Shaping a minibinder against a Pontibacillus tetratricopeptide repeat protein

The target is a tetratricopeptide repeat protein from Pontibacillus: MKQEMDQLHSSEDFHKKMAVDLFNYVWTFLDLEDRTSVQEQTMIHAAHASRYHWEQVGSPINKVRGDWQLARVYSVSGRSEPAIYHARVCLDLCLDEEIGDFDLAFAYEAMARAYKLAGQTEKKEEYKELALKACEEIKNEPDRRIVMEDLASL

The starting design is a minibinder of 68 residues: QGNYVLGMPLEEAKRKVARILARAEREGLDVFELSDEDKLLIKRLYYFIKAVDPDLTFSEFLEMMRRL

Modelled complex:
Amino acid sequence: MKQEMDQLHSSEDFHKKMAVDLFNYVWTFLDLEDRTSVQEQTMIHAAHASRYHWEQVGSPINKVRGDWQLARVYSVSGRSEPAIYHARVCLDLCLDEEIGDFDLAFAYEAMARAYKLAGQTEKKEEYKELALKACEEIKNEPDRRIVMEDLASL
Amino acid sequence: QGNYVLGMPLEEAKRKVARILARAEREGLDVFELSDEDKLLIKRLYYFIKAVDPDLTFSEFLEMMRRL
Repeated sequence: MKQEMDQLHSSEDFHKKMAVDLFNYVWTFLDLEDRTSVQEQTMIHAAHASRYHWEQVGSPINKVRGDWQLARVYSVSGRSEPAIYHARVCLDLCLDEEIGDFDLAFAYEAMARAYKLAGQTEKKEEYKELALKACEEIKNEPDRRIVMEDLASL
Repeated sequence: QGNYVLGMPLEEAKRKVARILARAEREGLDVFELSDEDKLLIKRLYYFIKAVDPDLTFSEFLEMMRRL
């Protein structure tokens, strides 16, 4: 009994640890100005692995952030179709779970960034406007400003 | 081993952010007036901690760092 419970607890801790560690590992690649083909491949694998581990143990907000990161990863890799796909998954989960403020604003940002990559300027501007509107619902000024700063790059 | 922020050990990143924020307070600068390098470290550390604590707001994070 105790050994089985410890093993079960260990498995959940393993998934959470991997999900967090891989998510943070992806950022080291996202921050590079230039990526080699091997670095790009590693970044994509790590982002999907992180998202897989969140599927096992994560809350809806964890899954939202995992799909957001996948959209960003594919956007910086120049792959608009999967960037749009994962941005859409991210946004739909926010809407279905009524996750707002910070995460909703970034879900709209992910859509805008993906459509910018695809050269669809009208859709890009539409989603940027929705992202800014979601930011207006953030009451605390520093919390709103950190999101607004990221949107300015669109 | 897996606790790095922009290539820096996590505890080192926390100490550096605390020093940056203390300096900003003395100079009357808010966090958004800091250099691009300092803002990036602050943002990445926030996102690192937020990955474990998803409800952490940026304001709460800044308060935590100022107490270090």

The site on the target is mostly helical. One stretch runs from Lys16 to Asp31 and presents Val20, Phe23, Asn24 and Trp27. Another runs from Asn140 to Asp150, mixing the nonpolar Pro142 and Ile146 with the charged Asp143, Arg145 and Glu149. Trp54, Ile61, Asn62, Arg65 and Phe102 also line the site. The binder meets this surface with its second helix, part of its third and several loop residues. All structures here, and all verdicts on whether a change helps, harms or preserves binding, are computed rather than measured.

The first step is A51G. Ala51, in the binder's second helix, only grazes target Val20, Phe23, Asn24 and Trp54. The variant ranks lower than the start and is dropped. It has no reliable pose to inspect, but glycine may loosen the helix and leave a small space unfilled.

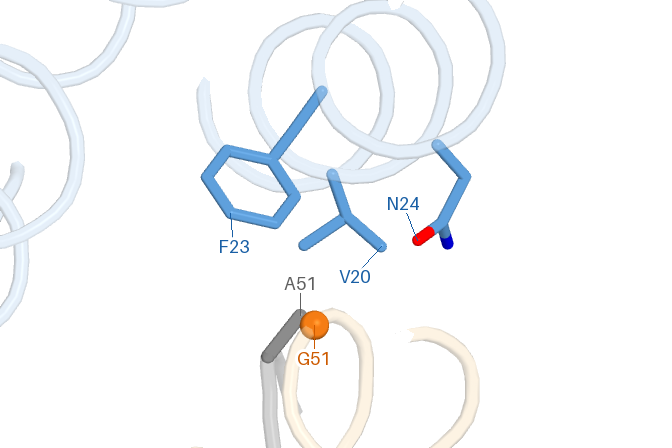
A51G is shown near target Val20, Phe23 and Asn24, with the old side chain in gray, the new one in orange and target residues in blue. Throughout, dashed lines are the polar contacts of just the one model drawn; the text goes by what most predictions agree on, which may be fewer bonds.

R44Y/K50G replaces two positive residues on that helix. Binder Arg44 lies against target Trp27 and forms a salt bridge with Asp31, while binder Lys50 touches target Phe102 and Arg65, with a backbone hydrogen bond to the latter. The pair ranks far below the start. No trustworthy pose emerges, and the loss cannot be assigned to either replacement.

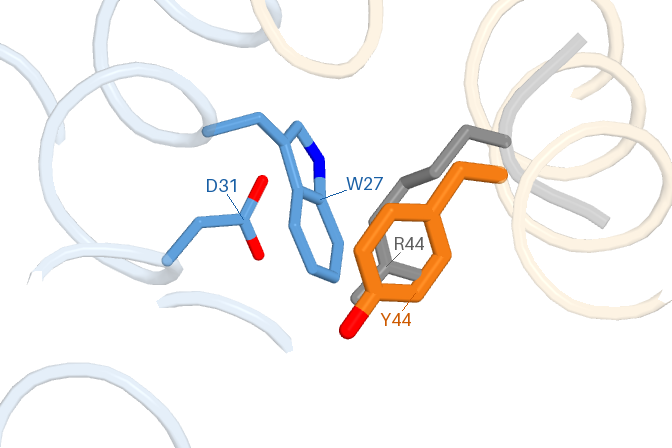
R44Y is shown with target Trp27 and Asp31.

F32V/Y47A shrinks two aromatic side chains. Phe32, in a binder loop, covers target Pro142, Arg145 and Ile146. Binder Tyr47 contacts target Trp27 and Phe102 and hydrogen-bonds to Asp150. The modelled interface deteriorates sharply, so the start stays in place. The variant cannot be positioned with confidence; lost aromatic packing at either position is a plausible cause.

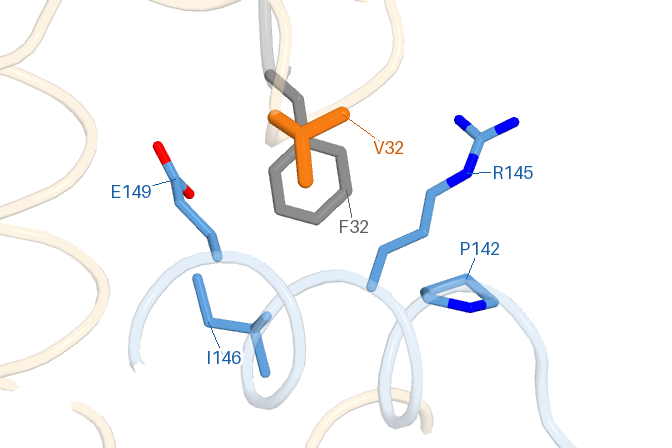
F32V appears beside target Pro142, Arg145, Ile146 and Glu149.

V52D puts an acid in the second helix, where binder Val52 rests on target Val20. The modelled interface improves greatly, and this becomes the best design so far. Asp52 still touches Val20, and binder Phe48 gains a backbone hydrogen bond to target Asn24. Binder Lys50 loses its packing and hydrogen bond with target Arg65, and binder Pro54 leaves target Ile61. These shifts do not readily explain so large a gain, though a negative charge may suit the neighborhood of target Lys16.

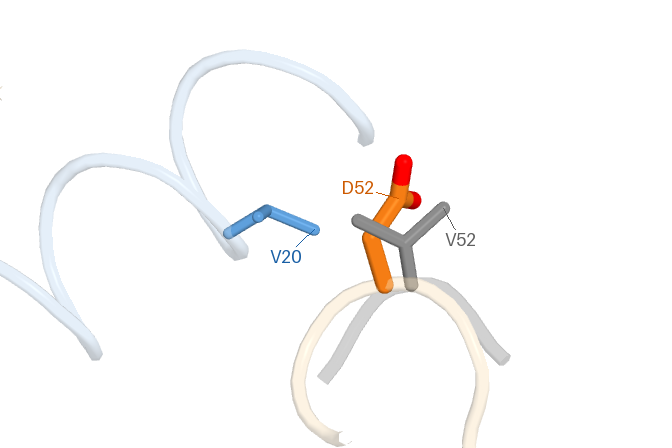
V52D is shown with target Val20.

On that background, K43Y/R44Q replaces binder Lys43, which touches target Ile146 and pairs with Asp150, and binder Arg44, the partner of target Trp27 and Asp31. The result ranks far lower and is discarded. It has no dependable pose. Neither new side chain can form a salt bridge, but their separate effects are unknown.

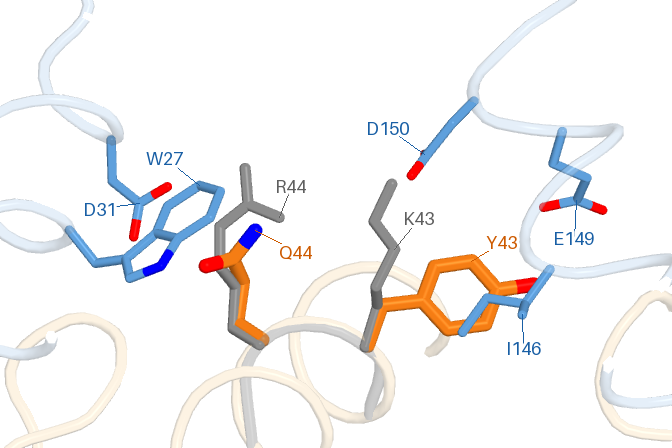
K43Y/R44Q is laid onto the earlier design's pose, beside target Trp27, Asp31, Ile146, Glu149 and Asp150.

R44Y now comes alone, changing only the arginine that meets target Trp27 and Asp31. It ranks far below the best design so far. The tyrosine still contacts both residues, with a hydrogen bond to Asp31 in place of the salt bridge. This suggests that the positive charge matters and that a neutral hydrogen bond is a poor substitute.

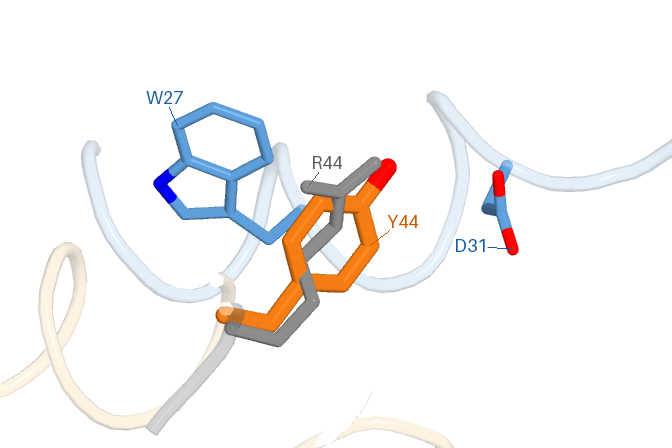
R44Y appears next to target Trp27 and Asp31.

T57M lengthens a binder loop residue, Thr57, that just brushes target Asp143. The design ranks higher, and T57M is carried forward with V52D. Met57 lies against Asp143, binder Ser59 gains a hydrogen bond to the same residue, and binder Lys50 again touches target Arg65. In exchange, binder Tyr46, Phe58 and Ser59 lose contacts with target Ile146, Asp143 and Asn140, respectively. The longer, flexible methionine probably reaches surface that threonine cannot.

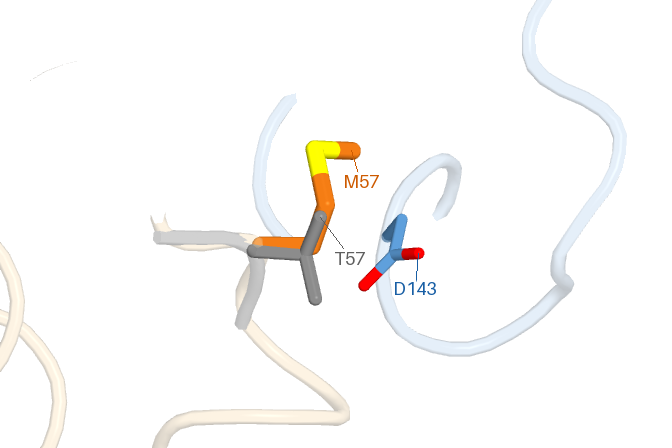
T57M is shown with target Asp143.

A51V enlarges binder Ala51, which by now sits against target Phe23. The modelled interface deteriorates markedly, and alanine stays. Valine reaches target Val20, Phe23 and Trp54, but other contacts rearrange, and the losses include the backbone hydrogen bond from binder Phe48 to target Asn24. Since glycine also ranks lower, the position seems to suit a small residue that favors a helix. Touching more neighbors need not mean fitting better.

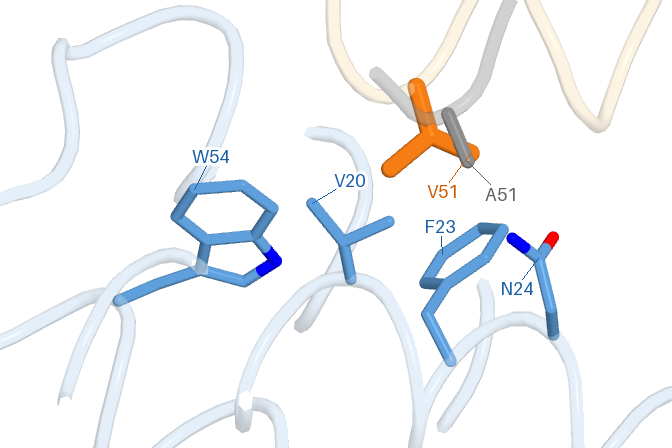
A51V is shown among target Val20, Phe23, Asn24 and Trp54.

Y46V alters Tyr46 of the binder's second helix, which has only a glancing contact with target Phe102. This variant ranks far lower and is set aside. Its pose is uncertain, and so slight a contact does not explain the drop. The tyrosine may support the binder's own fold.

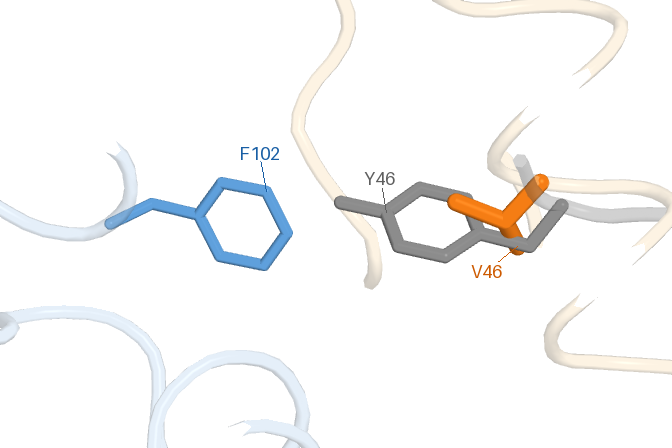
Y46V appears near target Phe102.

F58Q changes the third helix, where binder Phe58 rests on target Pro142 and Ile146 and makes a backbone hydrogen bond to Asp143. A large fall in rank follows, so phenylalanine is retained. No reliable pose is found, but polar glutamine is probably a poor cover for this nonpolar patch.

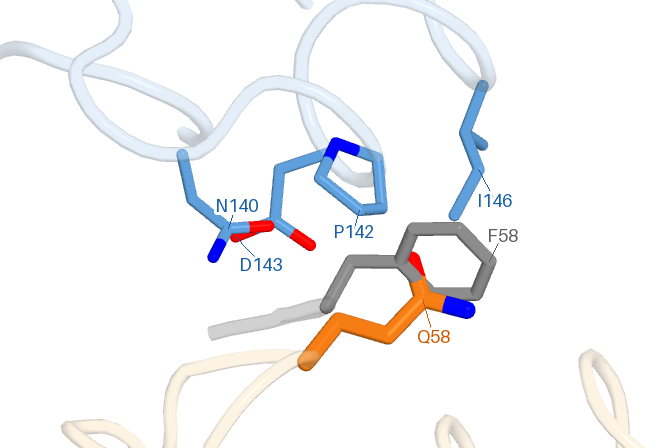
F58Q is shown with target Asn140, Pro142, Asp143 and Ile146.

F32Y adds a hydroxyl to binder Phe32, currently in contact with target Pro142, Arg145, Ile146 and Glu149. The modelled interface deteriorates greatly relative to the best design so far. Tyr32 hydrogen-bonds to the backbone of Pro142 but leaves Ile146. Binder Tyr46 picks up that contact, while binder Tyr47 comes away from target Phe102. Accommodating the hydroxyl apparently costs more in packing than the new bond returns.

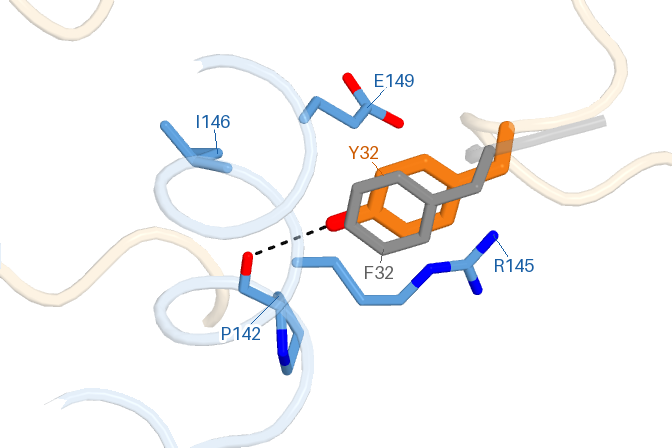
F32Y is shown beside target Pro142, Arg145, Ile146 and Glu149.

K43I puts a branched hydrocarbon in place of binder Lys43, which lies against target Ile146 and forms a salt bridge with Asp150. It ranks lower and is not kept. Ile43 holds on to Ile146 alone, and among other shifts binder Tyr47 loses both its contact with target Phe102 and its hydrogen bond to Asp150. The cost may come from the disturbance around this tyrosine.

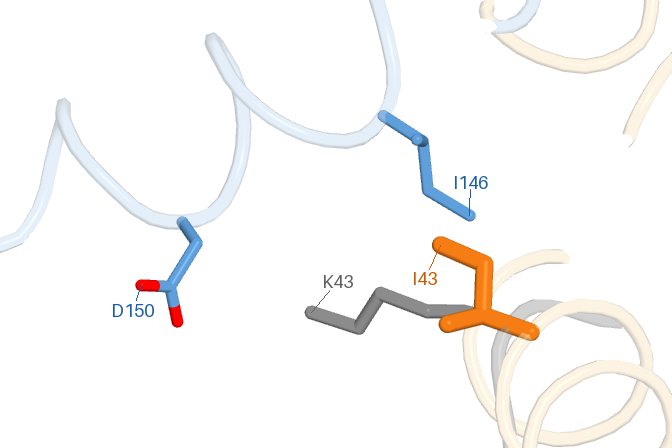
K43I appears with target Ile146 and Asp150.

K43E reverses the charge of that same lysine, next to target Ile146 and Asp150. The ranking is essentially unchanged, and lysine stays. Glu43 keeps the Ile146 contact while sitting near the like charge of Asp150, and binder Asp30 loses its salt bridge with target Arg145. The lysine's salt bridge therefore looks dispensable. Glutamate and lysine are both flexible, polar and comfortable in a helix, which may be why they fare better than isoleucine.

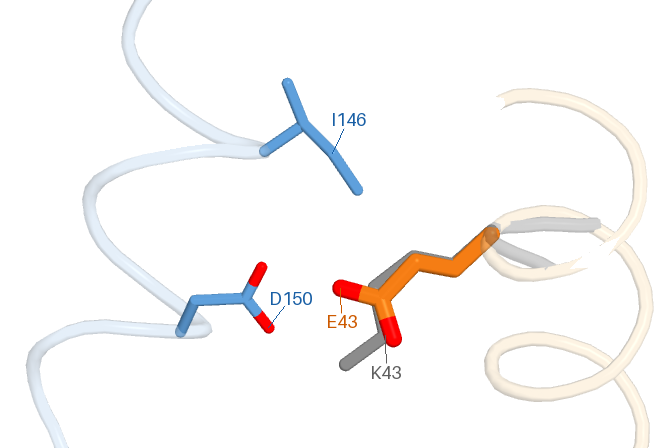
K43E is shown with target Ile146 and Asp150.

K39R/F48L combines two replacements in the second helix. Binder Lys39 pairs with target Glu149, and binder Phe48 meets target Asn24 through packing and a backbone hydrogen bond. The variant ranks far lower, and both replacements are dropped. Arg39 preserves the salt bridge, while Leu48 touches Asn24 without the hydrogen bond. That missing bond may contribute, but contacts also shift elsewhere and neither replacement is tested alone.

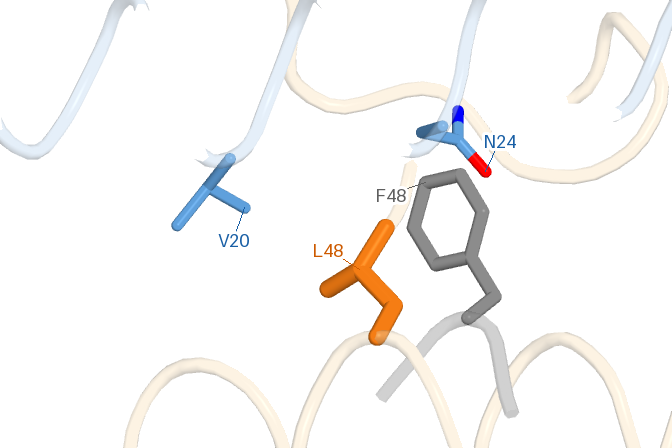
F48L appears beside target Val20 and Asn24.

R44E/S59Q changes binder Arg44, at target Trp27 and Asp31, together with binder Ser59, which hydrogen-bonds to target Asp143 through both side chain and backbone. The modelled interface deteriorates severely, leaving the best design so far as it is. No convincing pose results. Repulsion between Glu44 and target Asp31 would fit the other results at this position, although the glutamine may also be costly.

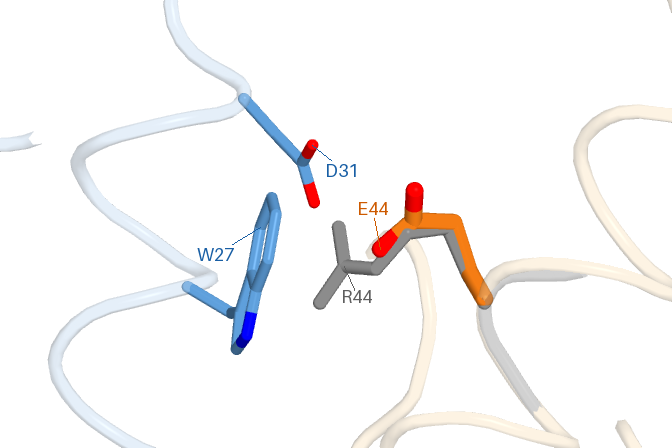
R44E is laid onto the earlier design's pose, with target Trp27 and Asp31.

F48H/P54T replaces binder Phe48, at target Asn24, and the binder loop residue Pro54, which has a backbone hydrogen bond to target Arg65. The modelled interface improves, and both replacements are kept. His48 preserves the packing and backbone hydrogen bond with Asn24. Thr54 retains the bond to Arg65, touches target Ile61 and hydrogen-bonds to target Asn62, while binder Lys50 stops packing against Arg65. The added threonine contacts offer a likely explanation, but the gain belongs to the pair.

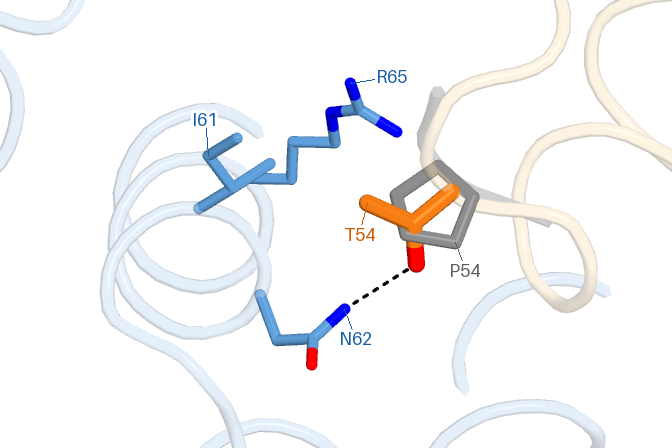
P54T is shown with target Ile61, Asn62 and Arg65.

The best design overall carries F48H/V52D/P54T/T57M. It ranks far higher than the start and has a confidently predicted interface, in which binder Asp52 forms a salt bridge with target Lys16. Its sequence is: QGNYVLGMPLEEAKRKVARILARAEREGLDVFELSDEDKLLIKRLYYHIKADDTDLMFSEFLEMMRRL

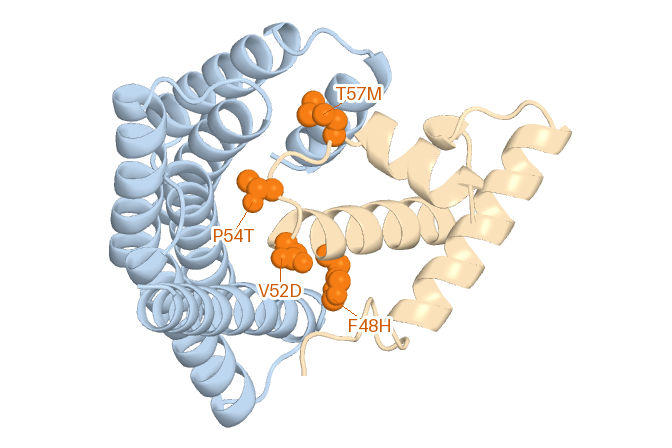
The final complex is shown with the target in pale blue, the binder in pale orange and the side chains that differ from the start as orange spheres.

Against this target, the predictions favor phenylalanine at binder positions 32 and 58, covering target Pro142 and Ile146, and arginine at 44, facing target Trp27 and Asp31. They favor alanine at 51 against target Phe23, aspartate at 52 near target Lys16, and methionine at 57 on target Asp143. Binder His48 and Thr54 are favored together, serving target Asn24 and the patch around Asn62. Position 46 prefers tyrosine to valine, and position 43 accepts a flexible polar side chain of either charge. Binder Lys39, Tyr47 and Ser59 keep polar contacts with the target's acids, though none is tested alone. The predictions argue against removing the positive charge at 44, adding polarity at 32 or 58, putting glycine at 51, or placing the beta-branched residues tried here at helical positions 43, 46 and 51.